# Mutating a minibinder against an HDOD domain-containing protein

Target, an HDOD domain-containing protein from Planctomycetota: MAVSSIFRQPRKPKILRSELNQFIIMLRASDVSLIQFGQAIAKHPVVLKQILRTANSSLTGSAVEITEASHAVLFLGTNRVIFLLNTLPPEIIEEDLLSDGDSVVKKT

Starting design, a 76-residue minibinder: SYYDNWIKIIALFLKLPEPGKEDQVELELENISEEEVEKMARFLIEKHKEVFGVNTELNLKRISPSKVIITLKTSN

Predicted structure:
Amino acid sequence: MAVSSIFRQPRKPKILRSELNQFIIMLRASDVSLIQFGQAIAKHPVVLKQILRTANSSLTGSAVEITEASHAVLFLGTNRVIFLLNTLPPEIIEEDLLSDGDSVVKKT
Amino acid sequence: SYYDNWIKIIALFLKLPEPGKEDQVELELENISEEEVEKMARFLIEKHKEVFGVNTELNLKRISPSKVIITLKTSN
Repeated sequence: MAVSSIFRQPRKPKILRSELNQFIIMLRASDVSLIQFGQAIAKHPVVLKQILRTANSSLTGSAVEITEASHAVLFLGTNRVIFLLNTLPPEIIEEDLLSDGDSVVKKT
Repeated sequence: SYYDNWIKIIALFLKLPEPGKEDQVELELENISEEEVEKMARFLIEKHKEVFGVNTELNLKRISPSKVIITLKTSN
């Protein structure tokens, strides 16, 4: 059992589960701003890349390429994008960080 | 690769948001076992049900040492 000063040697930028849940809440809102969603997702390049790769893999025989998360929502609809967010590989999702305490606090 | 298989299976689920649909995809087993593919598919079935409210039947058939076919059929 060891707690590094920052985290457990991650190889890629990750997204917190709480952040991921906020994106899903945003997409379920009746007044969602696709521009705001796209700007917010772009701050998480690994998540953005996964969304775009998966969305483009579902297109058939088309020269159309989705290059922005807002565009993915326009093409697929919010529910399919919510599905993509719920199916991110587990290794890129980080549970909320344990508040660093002294030695009496153990990671949960 | 592992992520390529993950993407292909997710893309298949994207085509099946309603009950009564069926589709399939062929996967290459480069660095992933058939058991791992089944676990990936079962995880996605649960997430697909959470989002779309449909059940999915999985059929996984190995057709060669390096290839499997995944068939998905949605139901109520």

The site was mostly helical, spanning the target's Gln50 to Thr60 and Asn79 to Pro89. The binder's first helix lay across both stretches, with Ile10 and Leu14 reaching the target's Phe83. Its second helix met the same ring through Lys47, His48, Val51 and Phe52.

All structures and binding effects here were computed, and none was measured in a laboratory. Each candidate was made from the best design so far and compared with it.

## Phe13Trp/Leu14Tyr

Phe13Trp/Leu14Tyr sent computed binding sharply down, and the complex could not be modelled reliably. In the first helix, Phe13 had touched the target's Phe83, while Leu14 nestled among its Ser58, Arg80, Phe83 and Leu84. Larger rings may have crowded this spot, though either mutation could be responsible.

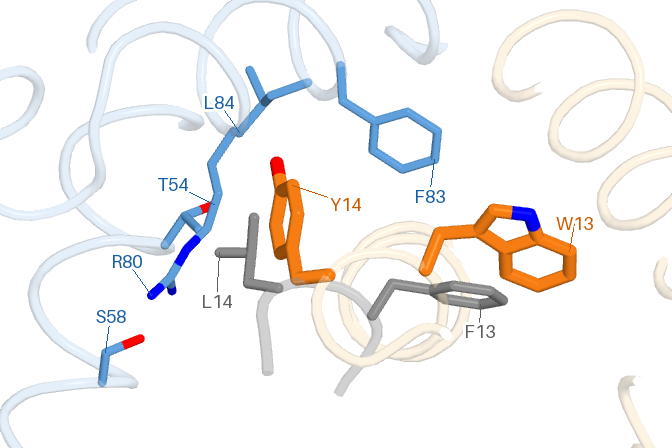
Phe13Trp/Leu14Tyr near target Ser58, Arg80, Phe83 and Leu84, with old side chains gray, new ones orange and target residues blue. The close-ups each come from a single predicted structure, whose polar contacts are dashed; some don't hold up in repeat predictions, and the text doesn't count them.

## Leu44Tyr

Leu44Tyr was expected to hurt greatly. Leu44, in the second helix, had rested against the target's Thr87, and with tyrosine no dependable binding arrangement emerged. There was probably too little room for the ring.

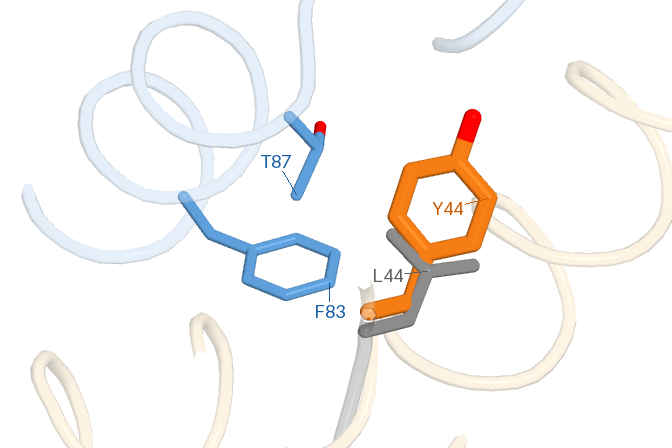
Leu44Tyr beside target Phe83 and Thr87.

## Lys47Arg/Phe52Trp

Lys47Arg/Phe52Trp ranked lower in the predictions. Arg47 still met the target's Phe83 and Thr87, and Trp52 its Asn79, Arg80 and Phe83. The larger side chains thus found no new partners. In the first helix, Ile7 gained the target's Thr54 while Ala11 lost its Ser57, hinting at a shifted fit.

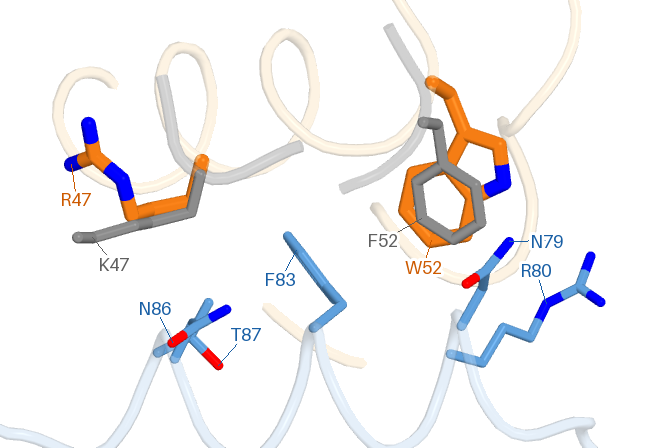
Lys47Arg/Phe52Trp with target Asn79, Arg80, Phe83 and Thr87.

## Phe13Leu/Phe43Trp

With Phe13Leu/Phe43Trp, computed binding went up. Leu13 kept the contact with the target's Phe83. In the second helix, Phe43 had only grazed the target's Asn86 and Thr87, whereas Trp43 settled against that threonine. The broader ring plausibly closed a gap, although the two mutations were not tested apart. Both were carried forward.

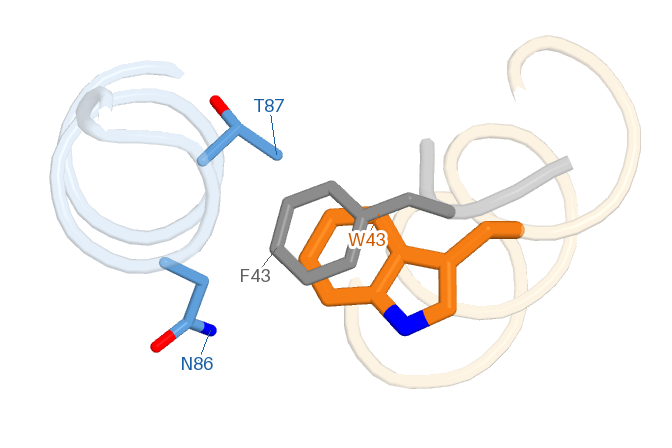
Phe43Trp beside target Asn86 and Thr87.

## Tyr3Arg/Pro17Gln

The predicted effect of Tyr3Arg/Pro17Gln was negative. Tyr3, early in the first helix, had touched the target's Phe7, Arg53 and Pro89 and hydrogen-bonded to its Gln50. Arg3 instead brought a positive charge near the target's Arg53. Repulsion may have outweighed the new hydrogen bond from Gln17, in a binder loop, to the target's Arg80, which Pro17 had simply leaned on.

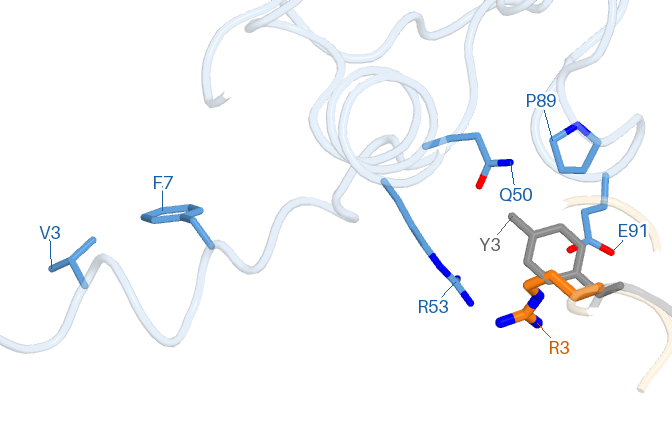
Tyr3Arg near target Phe7, Gln50, Arg53 and Pro89.

## Lys47Gln/His48Arg

Lys47Gln/His48Arg ranked far lower, with no trustworthy model of the complex. Lys47 had lain against the target's Thr87 and His48 against its Phe83. Shortening one side chain and replacing the other's ring with a long, charged group may have disrupted the second helix's fit.

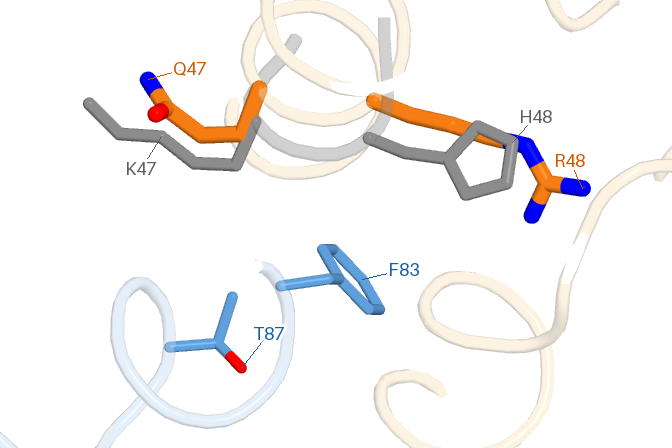
Lys47Gln/His48Arg laid onto the earlier design's pose, with target Phe83 and Thr87.

## Tyr2Phe/Ala11Trp

Computed binding fell with Tyr2Phe/Ala11Trp. Phe2 reached the target's Ile6 and Phe7, where Tyr2 had made no lasting contact. However, Trp11 kept only the target's Ser58, while Ala11 had also touched Ser57. The binder's Ile10 lost the target's Thr54 and Thr87, and Leu14 lost Ser58, suggesting that tryptophan wedged the first helix outward.

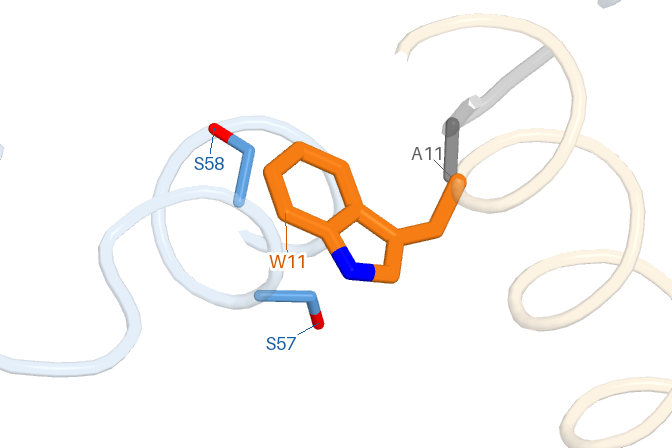
Ala11Trp beside target Ser57 and Ser58.

## His48Tyr/Phe52Ile

His48Tyr/Phe52Ile was expected to hurt. Tyr48 stayed on the target's Phe83, but Ile52 no longer reached that ring, retaining only Asn79 and Arg80. The backbone hydrogen bond between the binder's Leu14 and the target's Arg80 also disappeared. These losses may have outweighed contacts gained elsewhere.

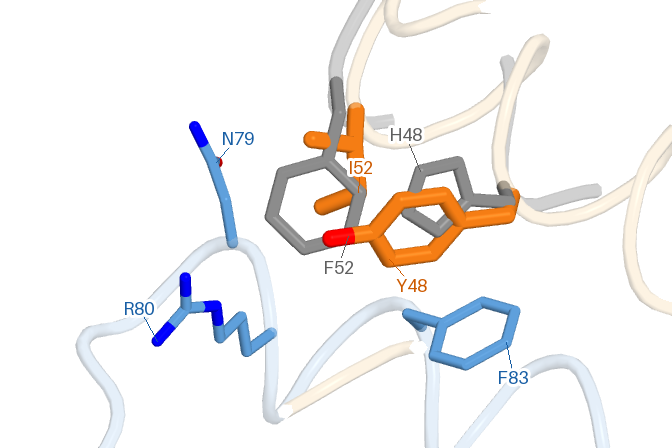
His48Tyr/Phe52Ile with target Asn79, Arg80 and Phe83.

## His48Phe

His48Phe on its own also ranked lower in the modelling. Phenylalanine met the target's Phe83 as histidine had, and the binder's Trp6 gained a contact with the target's Thr87. The contacts did not explain the decline.

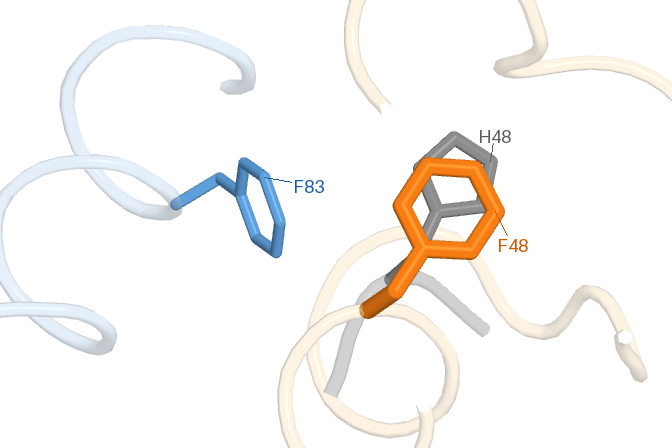
His48Phe beside target Phe83.

## Tyr3Leu/Ile9Lys

Tyr3Leu/Ile9Lys had a strongly negative predicted effect and left the binder's placement uncertain. Leucine could not supply Tyr3's hydrogen bond to the target's Gln50. Ile9 had no regular target partner, so lysine there might have disturbed the binder's own fold. The two effects could not be separated.

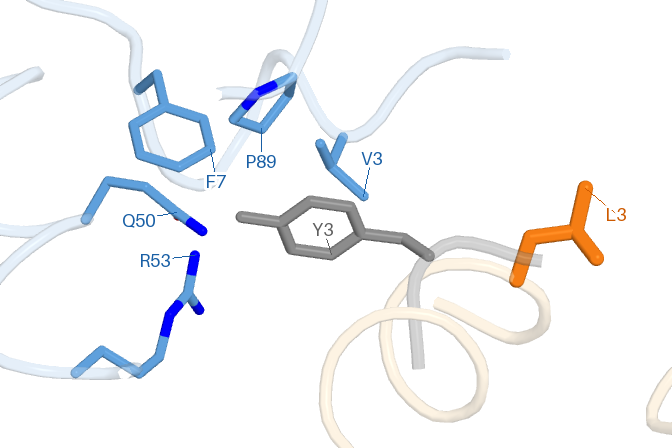
Tyr3Leu laid onto the earlier design's pose, near target Phe7, Gln50, Arg53 and Pro89.

## Tyr3Ser

Tyr3Ser raised computed binding and was carried forward. Serine gave up tyrosine's contacts with the target's Phe7, Gln50, Arg53 and Pro89, so the contacts offered no reason for the gain. It did show that they were dispensable, making their loss an unlikely sole cause of the earlier declines at this position.

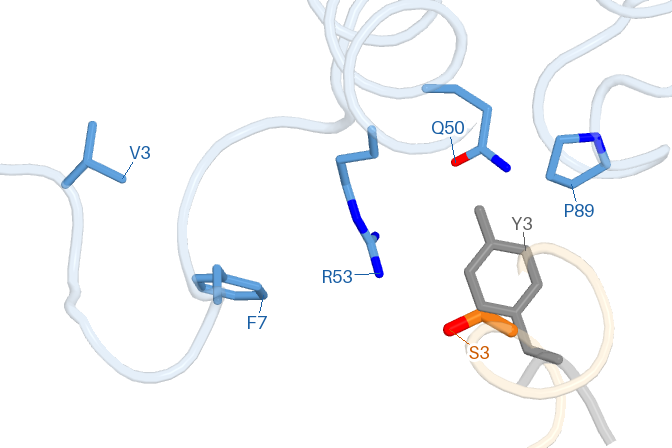
Tyr3Ser near target Phe7, Gln50, Arg53 and Pro89.

## Leu14Gly/Lys15Thr

Computed binding dropped steeply with Leu14Gly/Lys15Thr. Leu14 had filled the space among the target's Ser58, Arg80, Phe83 and Leu84, but glycine only skimmed the surface, and the backbone hydrogen bond to Arg80 was gone. Thr15 met the target's Arg80, whereas Lys15 had met Ser58. Removing a hydrophobic anchor probably let the helix slip.

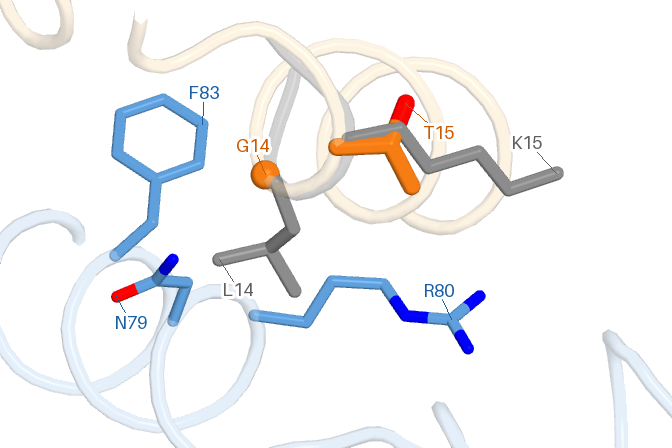
Leu14Gly/Lys15Thr with the old binder laid onto the new pose, near target Asn79, Arg80 and Phe83.

## Trp6Lys/Phe52Tyr

Trp6Lys/Phe52Tyr was expected to hurt substantially. Lys6 preserved Trp6's hydrogen bond to the target's Thr87 backbone but lost its contact with Pro89. Tyr52 hydrogen-bonded to the target's Arg80 backbone and stayed by Asn79, yet left Phe83. Polar bonds apparently could not replace the lost aromatic packing.

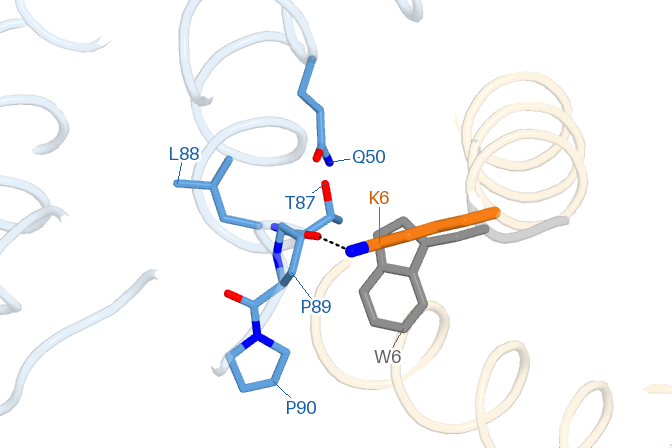
Trp6Lys near target Thr87, Leu88 and Pro89.

## Val51Met

Val51Met lowered computed binding. Methionine kept valine's contacts with the target's Asn79 and Phe83 and added Ile82. Meanwhile, the binder's Leu13 lost the target's Phe83 and Pro17 lost its Arg80, so the longer side chain may have displaced its neighbours.

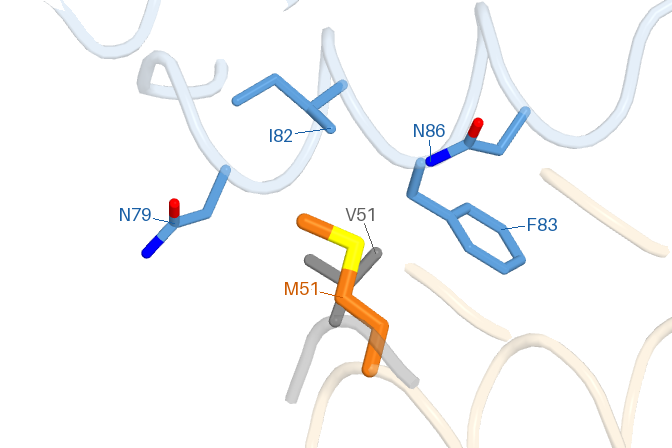
Val51Met among target Asn79, Ile82, Phe83 and Asn86.

## Leu44Ala/Ile70Met

The predicted effect of Leu44Ala/Ile70Met was positive, and both mutations were kept. Ala44 gave up leucine's contact with the target's Thr87 and just brushed its Phe83. Position 70, in the third strand, stayed clear of the target with either residue. Relief of crowding would fit the Leu44Tyr result, but Met70 might have contributed from within the fold.

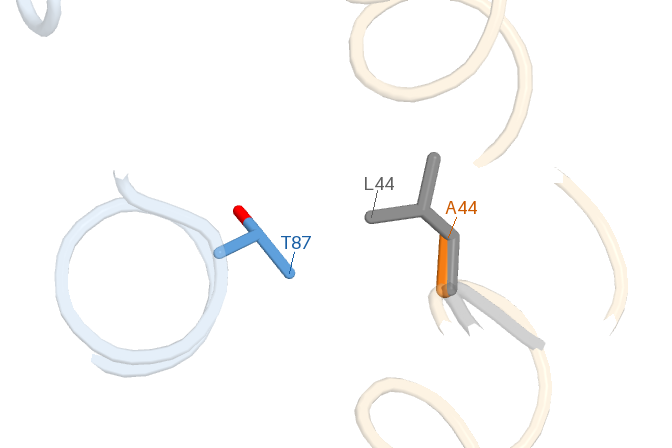
Leu44Ala beside target Thr87.

## Ala11Gln/Pro17Lys

Ala11Gln/Pro17Lys ranked much lower in predicted binding. Gln11 kept alanine's partners, the target's Ser57 and Ser58, and added a hydrogen bond to Ser57, but the binder's Ile10 and Leu14 both lost the target's Thr54. Lys17 put a positive charge beside the target's Arg80, where proline had been neutral. Crowding and repulsion were both plausible causes.

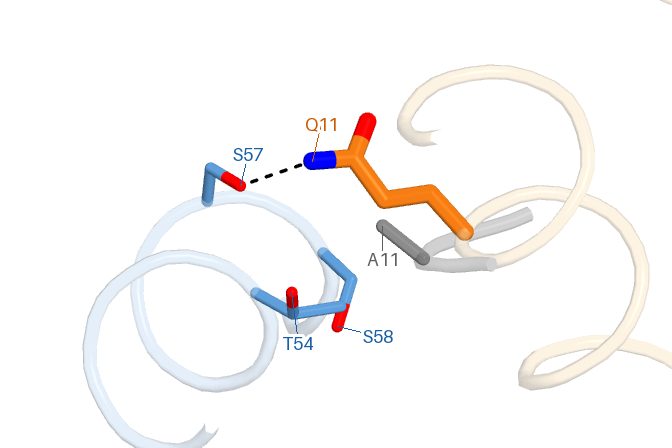
Ala11Gln near target Thr54, Ser57 and Ser58.

## Phe52Ala

Phe52Ala alone drove computed binding far down, and no convincing complex was predicted. A methyl group could hardly cover the target's Asn79, Arg80 and Phe83 as the ring had, which pointed to Phe52 as an anchor.

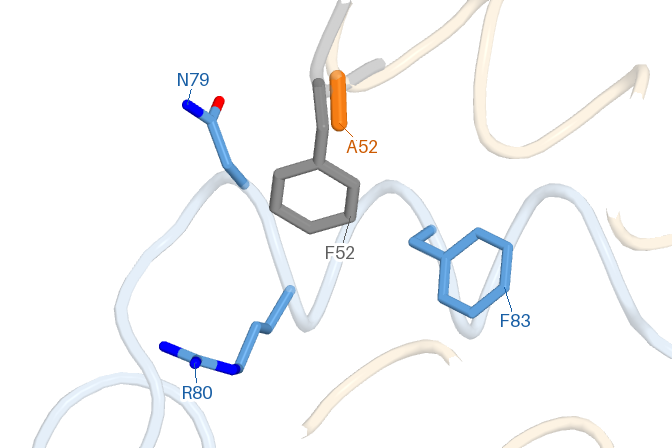
Phe52Ala laid onto the earlier design's pose, with target Asn79, Arg80 and Phe83.

## Ile7Val/Phe52Thr

For Ile7Val/Phe52Thr, the predicted effect was strongly negative. Val7 still touched the target's Arg53, as isoleucine had, but Thr52 held none of phenylalanine's contacts. Given the alanine result, the missing ring was the likelier cause.

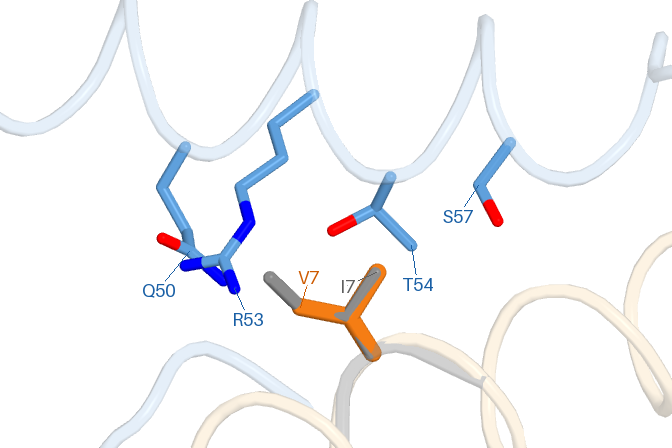
Ile7Val with the old binder laid onto the new pose, near target Gln50, Arg53, Thr54 and Ser57.

## The final design and what this target wants

The best design overall carried Tyr3Ser/Phe13Leu/Phe43Trp/Leu44Ala/Ile70Met. It ranked far above the start in computed binding, and its interface was predicted with confidence.

Final sequence: SYSDNWIKIIALLLKLPEPGKEDQVELELENISEEEVEKMARWAIEKHKEVFGVNTELNLKRISPSKVIMTLKTSN

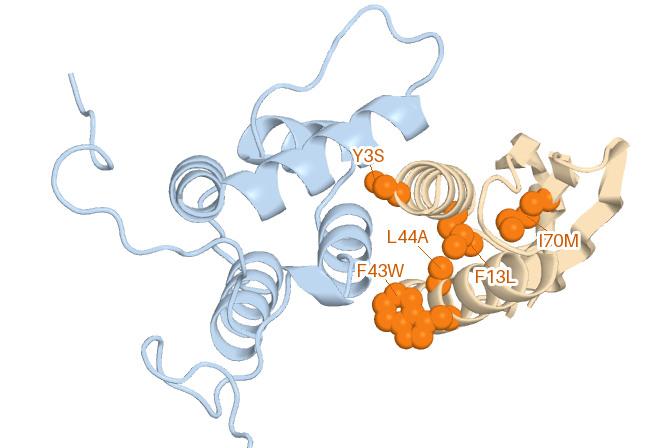
The whole final complex, with the target pale blue, the binder pale orange and side chains that differ from the start as orange spheres.

The predictions favored a close, largely hydrophobic fit around the target's Phe83, supplied by the binder's Ile10, Leu13, Leu14, Lys47, His48, Val51 and Phe52. Phenylalanine at 52 and leucine at 14 looked like the anchors, since every candidate replacing either ranked lower. Histidine was preferred at 48 and compact valine at 51.

Around the target's Thr87, the models favored tryptophans at binder positions 6 and 43, with small alanine at 44. They also favored alanine at 11, facing the target's Ser57 and Ser58, and serine at 3, although only the serine was tested as a single mutation.

The predictions argued against extra bulk at binder positions 11, 44 and 51, and against new positive charges near the target's Arg53 and Arg80. An added contact or hydrogen bond tended not to help when the central packing loosened with it.